# A nanobody against the strands and loops of a MORN repeat protein

The site on this target, a MORN repeat variant from Bacteroidota, poses a problem of mixed chemistry. Its strands carry aliphatic and aromatic side chains among charged ones, while a glycine-rich turn offers mostly backbone. A binder has to cover the nonpolar surface without stranding the polar groups beside it.

All structures and binding effects described here were predicted by computation, and none is an experimental observation.

Target sequence: MIRVNENDPDLEYAGIDAGGGNMYNYKGEPFTGAIVDLYPNGDLRGLAEFRNGYTDGMQADYYANGQVKEQYYTKYNRMYDSYKFWAESGKLLIHVEHDKNGEVISRFIDKEKSI

Starting nanobody: AVQLQASGGGFVQPGGSLRLSCAASGFTISNAYMGWFRQAPGKEREFVSYITAIIGSTYYADSVKGRFTISRDNSKNTVYLQMNSLRAEDTATYYCAKNNGIRPSTSESDYAYWGQGTQVTVSS

Predicted complex (target, then binder):
Amino acid sequence: MIRVNENDPDLEYAGIDAGGGNMYNYKGEPFTGAIVDLYPNGDLRGLAEFRNGYTDGMQADYYANGQVKEQYYTKYNRMYDSYKFWAESGKLLIHVEHDKNGEVISRFIDKEKSI
Amino acid sequence: AVQLQASGGGFVQPGGSLRLSCAASGFTISNAYMGWFRQAPGKEREFVSYITAIIGSTYYADSVKGRFTISRDNSKNTVYLQMNSLRAEDTATYYCAKNNGIRPSTSESDYAYWGQGTQVTVSS
């Protein structure tokens, strides 16, 4: 899978779909691959997977220490499968599972608000 | 067609409160990163607050932290800005916007869709 920095001059914003997701072209064609955003030291800060210009696959955000912060999956710009959110310590705070129609089938939310 | 309609502005005395609304059409806000910006006469437009997709994590500019609250109602496809303890320096046109990046952002250049704005005037 090709990874492209979000600052790449060949990435072109192509608008928003009905589900609220952003669409992109790459070198004039609907993008398939991953867009990445990096911290100043080159470590991964964000990653969004695309298919035919739409978000499709893993969407992730990371703390500066490399710990994953937020990770979820989309299909045709819609969330499905799982959503996870962690504290910087690595403590899982939120975990939501979805069925193929996007309906929640289980939910875990840490009772303590993060510090 | 994507549209954002901000409303709820008005005249209010210092220390007062207002609630702004941003009704979205053409897309679902629950999967979108949404933000509020404001512009006072003769000033550059500045970031106020954003709410993240999915879990709705919130972030605020230092100048409004503790006084303003961003929220959303997914059933009404609407984002809100509750503004309390208003001050003269809060006088501005307030705009809601939709983020076009892959992450939440405080930079107006990362927002592609904008509402027309609603005026908030704080004076005695």

Residues are numbered sequentially along each chain, not by an antibody scheme. At the start, the binder's CDR1 lay against target I16, A18 and G20, and CDR2 reached target M79 and Y83. CDR3 spanned target Y13, a nonpolar patch around I35 and a charged cluster of D37, R45 and D61.

## The charged cluster and the CDR2 patch

Trial 1 introduced R103T in CDR3, and the modelled interaction got weaker. The arginine had formed salt bridges with target D37 and D61, although it also sat near the like charge of R45. The variant could not be placed reliably, so the loss could not be traced to any particular contact. The starting design remained the running best.

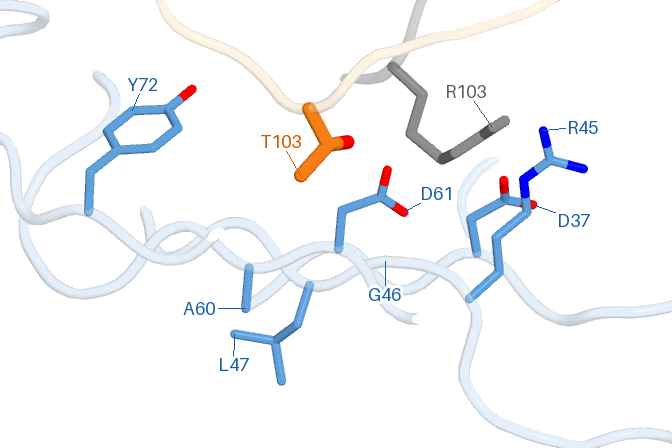
R103T beside target D37, R45 and D61, with the old side chain gray, the new one orange and target residues blue, as in all close-ups. In every panel, a dashed line is a polar contact in that particular model; only those that persist from model to model count as bonds in the text.

In trial 2, I54F in CDR2 strengthened the modelled interaction. Isoleucine had touched only target M79, whereas phenylalanine also lay against Y72, T74 and R78. The broad ring probably covered a patch that the smaller side chain could not span. Binder N31 also gained contact with target G19 and G20, and I54F was carried forward.

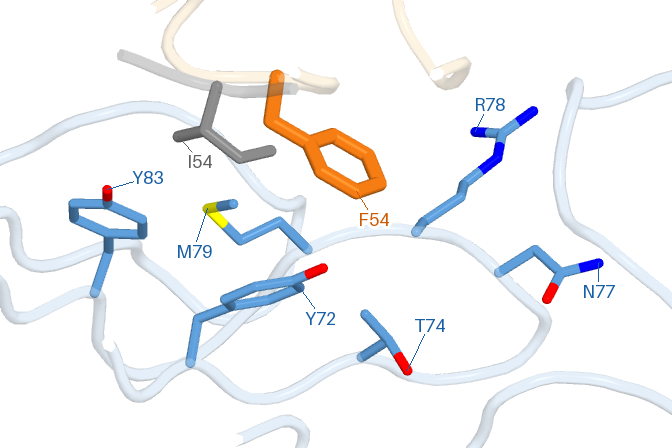
I54F among target Y72, T74, R78 and M79.

Trial 3, F54Y, left the modelled interaction about the same. Tyrosine kept target M79 but exchanged Y72, T74 and R78 for contact with Y83 and a hydrogen bond to target H98. The new partners seemed roughly to balance those lost, and phenylalanine stayed.

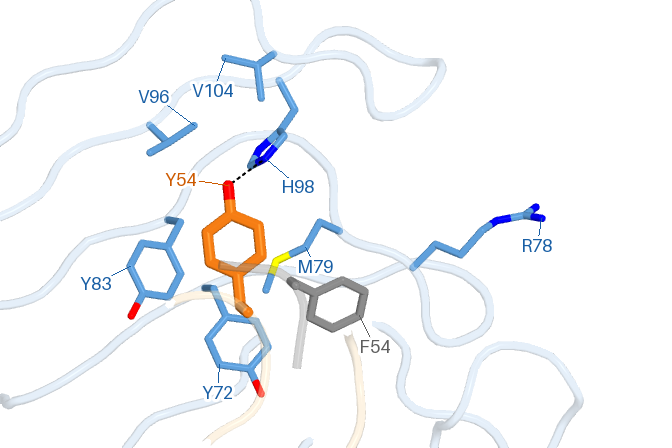
F54Y with target Y72, M79, Y83 and H98.

## The glycine-rich turn and the strands under CDR3

Trial 4 combined T28S in CDR1 with N100K in CDR3, and the modelled interaction became much stronger. Serine kept the backbone-to-backbone hydrogen bond with target A18 and the contact with G19, but lost threonine's additional bond to A18. Lysine, like asparagine, rested on target Y13 and bonded through its backbone to Y24.

Elsewhere, binder F27 reached target A18, binder Y33 bonded to target E70, and binder Y113 bonded to the backbone of target I16, while some CDR3 packing was lost. The gain may have come from this wider adjustment, and neither substitution could be credited alone. Both entered the running best.

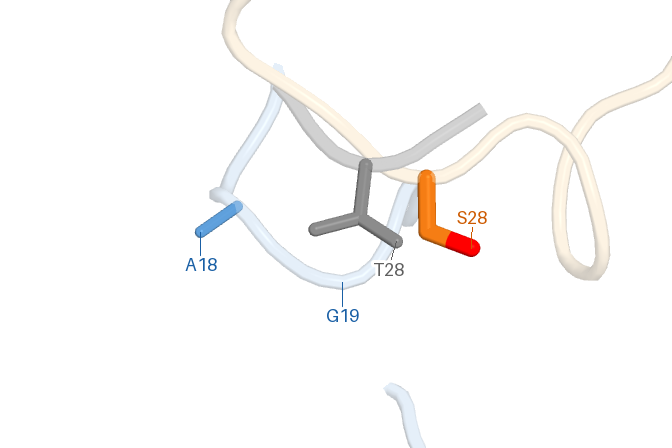
T28S next to target A18 and G19.

With S28Y and N31F together in trial 5, the modelled interaction weakened. Binder position 28 kept its contacts. Binder N31, however, had hydrogen-bonded to the backbone of target G19 and to N77, and phenylalanine merely touched G19. Losing the polar amide was a plausible cause, though the two substitutions were not separated. Neither was kept.

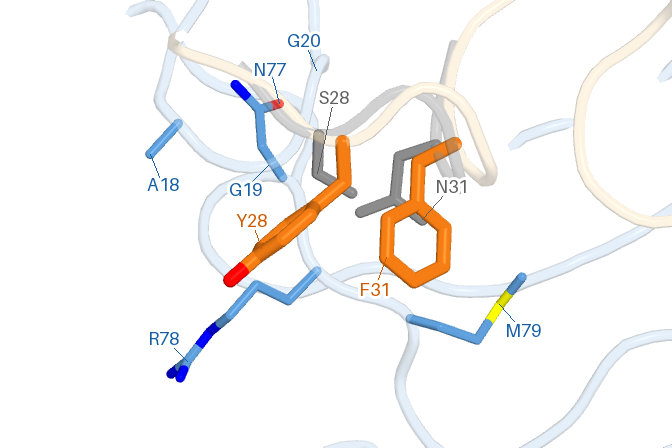
S28Y and N31F near target A18, G19, G20 and N77.

K100H, in trial 6, made the modelled interaction much weaker. Histidine retained the contact with target Y13 and the backbone bond to Y24, so local contacts did not explain the drop. The rigid, mostly neutral ring may have seated the loops differently from a flexible, charged lysine, since contacts with target A18, E70 and G46 disappeared elsewhere. Lysine was retained.

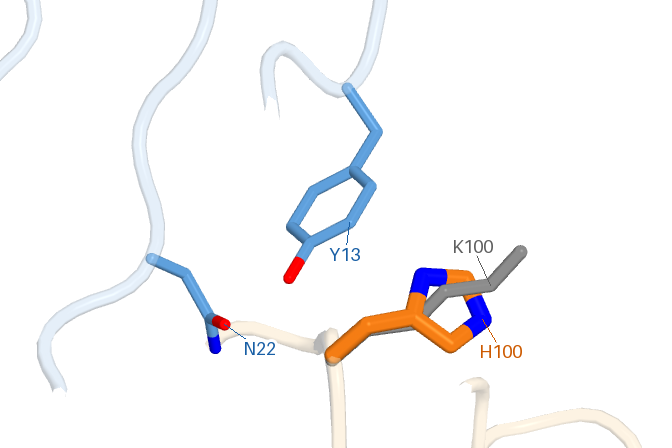
K100H beside target Y13 and N22.

Trial 7 tested P104N in CDR3 and gave a much weaker modelled interaction. Proline had only grazed target D61, while asparagine added a hydrogen bond to target E70. Meanwhile, binder R103 switched its salt bridge from target D61 to D37, and binder Y113 lost its bond to target I16. Proline restricts the backbone, and the resulting loop shape may have mattered more than the new bond. The substitution was dropped.

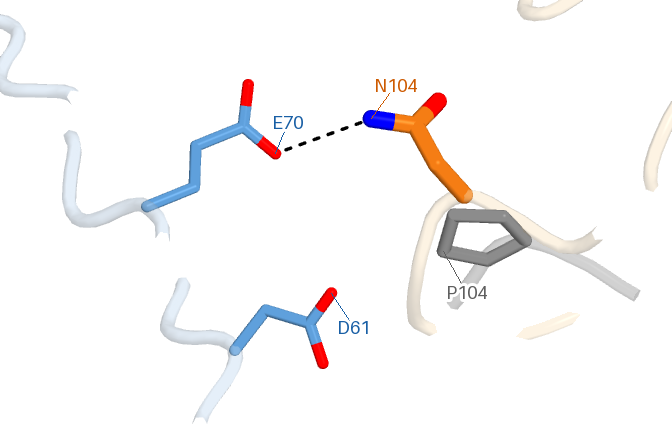
P104N with target D61 and E70.

After S28Q in trial 8, the modelled interaction was essentially unchanged. Glutamine gave up the contact with target G19 but preserved the backbone bond to A18, which requires no particular side chain. Serine stayed in the running best.

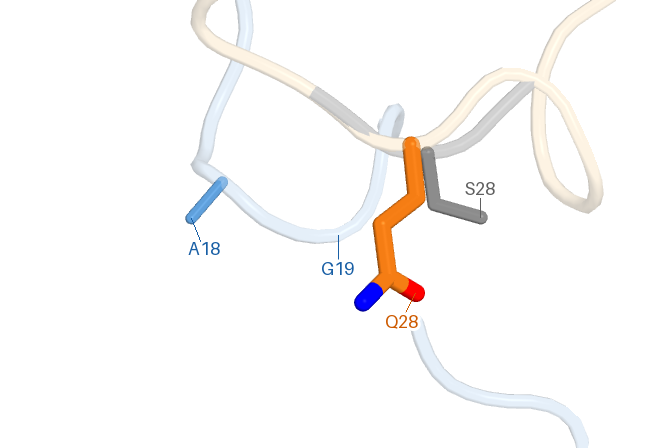
S28Q at target A18 and G19.

Trial 9 paired N31I with P104R, and the modelled interaction weakened sharply. The pair removed both the amide that bonded to target G19 and N77 and the proline beside target D61. No dependable pose emerged, so the new contacts and each substitution's share of the loss were unknown. Both were discarded.

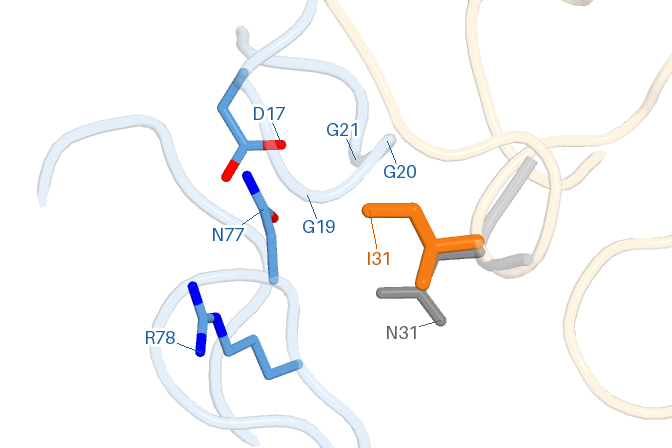
N31I laid onto the earlier design's pose, near target G19, G20, G21 and N77.

## Around target E70 and the nonpolar patch

In trial 10, Y33R in CDR1 produced a much stronger modelled interaction. Tyrosine had hydrogen-bonded to target E70, whereas arginine only brushed Y72 and formed no salt bridge, so its own contacts did not account for the gain.

The rest of CDR1 offered a possible reason. Binder S28 gained a backbone-to-backbone bond with target G20, binder S30 bonded to the backbone of target G19, and binder N31 now used its own backbone to bond to that same glycine. Although binder F27 lost some packing, the loop may have fitted the turn more closely. Y33R was carried forward.

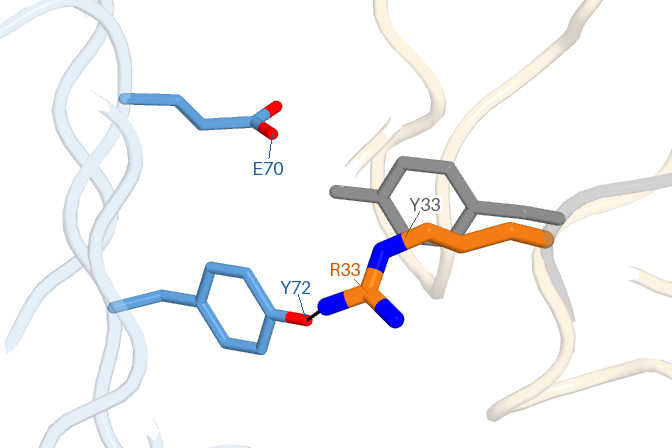
Y33R near target E70 and Y72.

Trial 11 made the substitution I102L in CDR3, which greatly weakened the modelled interaction. Isoleucine had nestled among target Y24, I35, V36, D37, G46, L47, A48 and F50, with a backbone bond to E6. Leucine kept only I35 and V36. The two are equal in size, so moving the branch one carbon outward probably spoiled the fit. Isoleucine stayed.

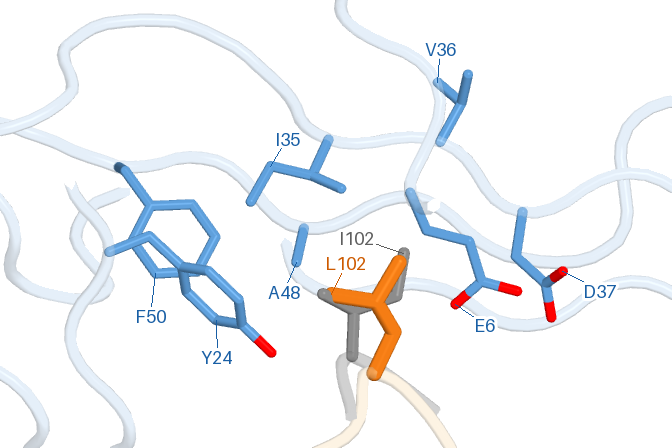
I102L among target Y24, I35, V36, A48 and F50.

T52N in CDR2 and Y113L in CDR3 came together in trial 12, and the modelled interaction got weaker. Threonine had both touched and hydrogen-bonded to target E70, which asparagine scarcely reached. Leucine kept tyrosine's contact with target I16 but lost Y13. Either loss could have contributed, as could the loss of CDR1 bonds to the turn, and the pair was set aside.

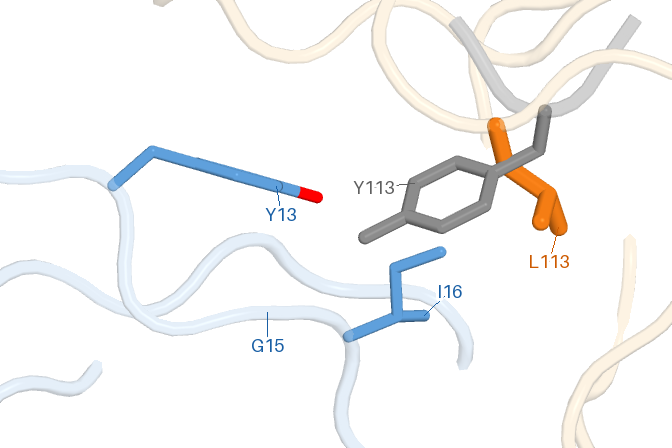
Y113L beside target Y13, G15 and I16.

Trial 13, G101Q in CDR3, weakened the modelled interaction. The backbone bond to target N22 survived and the added side chain found no partner, while binder N31 and F54 lost interactions with target N77. Glycine's small size or backbone freedom may have suited the loop, but the local contacts did not settle this. Glycine was kept.

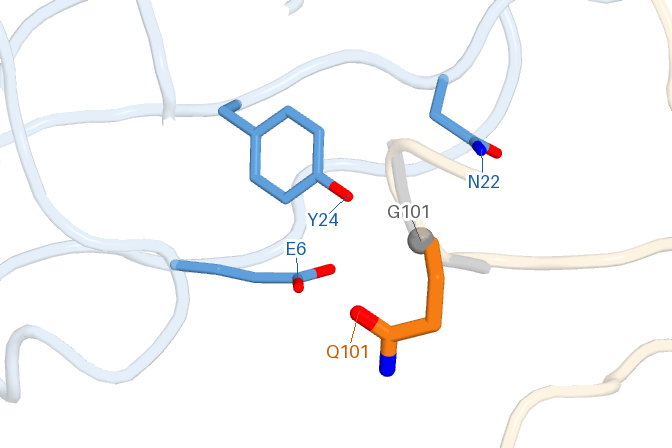
G101Q with target E6, N22 and Y24.

With T52D in trial 14, the modelled interaction became weaker. A hydroxyl that had bonded to target E70 gave way to a carboxylate close to that same negative charge. Repulsion and the lost bond were likely causes, and several CDR1 bonds to the turn also disappeared. The running best kept threonine.

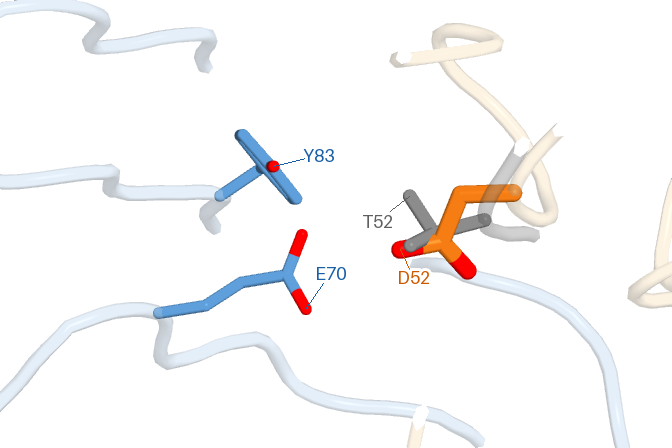
T52D next to target E70 and Y83.

## The CDR2 and CDR3 contact surfaces

Trial 15 combined F54W with I102V, and the modelled interaction held about level. Tryptophan covered the same patch as phenylalanine and added a hydrogen bond to target T74. Valine, branched like isoleucine but shorter, touched only target E6, I35 and A48. A gain at one site may have offset a loss at the other, or both may have been nearly neutral. Neither was adopted.

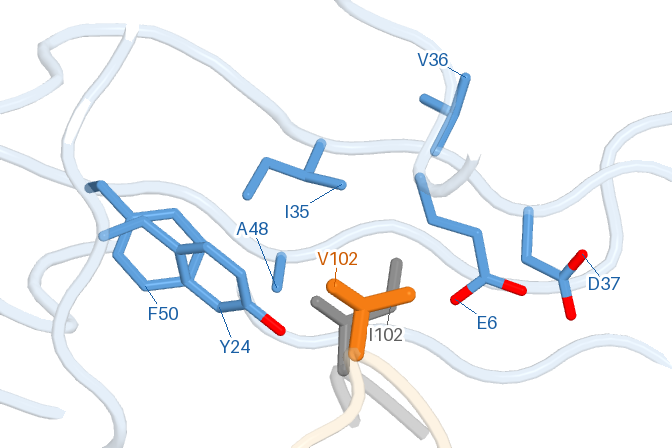
I102V among target E6, I35, A48 and F50.

F54K and Y113M, in trial 16, gave a weaker modelled interaction. Lysine retained only target M79 from the patch that phenylalanine had covered, and methionine kept target I16 but lost Y13. Flexible chains apparently covered these surfaces less well than rings, though their separate effects were unresolved and CDR1 also lost bonds. Both aromatic residues stayed.

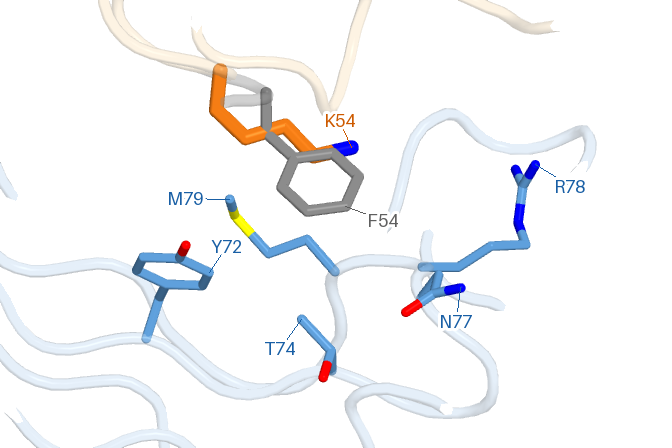
F54K with target Y72, T74, N77, R78 and M79.

Trial 17 applied R103T to the running best, and this time the modelled interaction showed little change. Threonine gave up the salt bridge to target D61, but hydrogen-bonded to D37 and lay against R45 and G46 without bringing a like charge to R45. These effects may have cancelled. The contrast with trial 1 suggested that the substitution's cost depended on the rest of the binder. Arginine was retained.

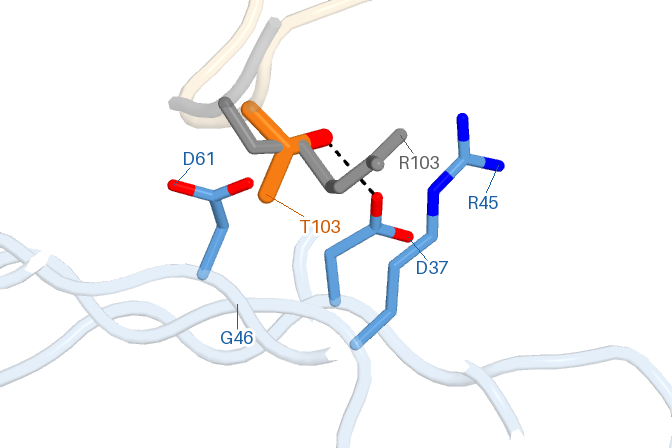
R103T beside target D37, R45, G46 and D61.

## The whole interface

The best design overall came from trial 10 and carried T28S, Y33R, I54F and N100K. Its modelled interaction was much stronger than that of the start, and its interface was predicted with confidence.

Final sequence: AVQLQASGGGFVQPGGSLRLSCAASGFSISNARMGWFRQAPGKEREFVSYITAFIGSTYYADSVKGRFTISRDNSKNTVYLQMNSLRAEDTATYYCAKNKGIRPSTSESDYAYWGQGTQVTVSS

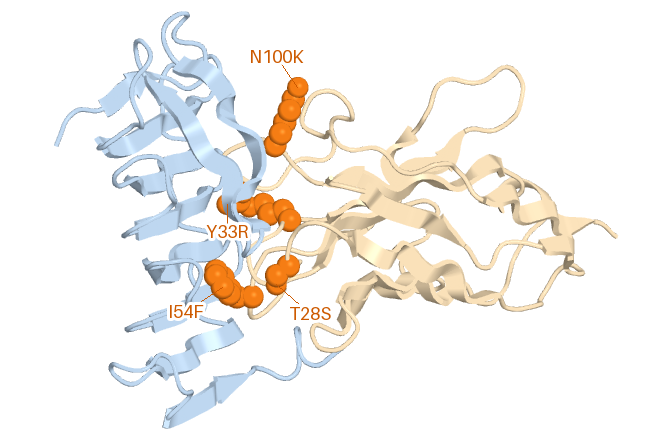
The final complex, with the target pale blue, the binder pale orange and side chains that differ from the start as orange spheres.

The predictions favored closely fitted nonpolar side chains at the main packing sites: isoleucine at binder 102 on the patch around target I35, and an aromatic ring at binder 54 beside target M79. Tyrosine at binder 113 probably helped by spanning target Y13 and I16, although it was only replaced in paired trials.

Among polar contacts, they favored threonine at binder 52 facing target E70, and a CDR1 hydrogen-bonded along the glycine-rich turn, probably aided by binder N31. Binder R33, K100, G101 and P104 were preferred over the alternatives tried, for reasons their direct contacts did not reveal. Binder 28 tolerated glutamine, and 103 accepted threonine in the improved design.

The predictions argued against an acidic side chain beside target E70, leucine at binder 102, histidine at binder 100, and giving up the glycine or proline that may shape CDR3.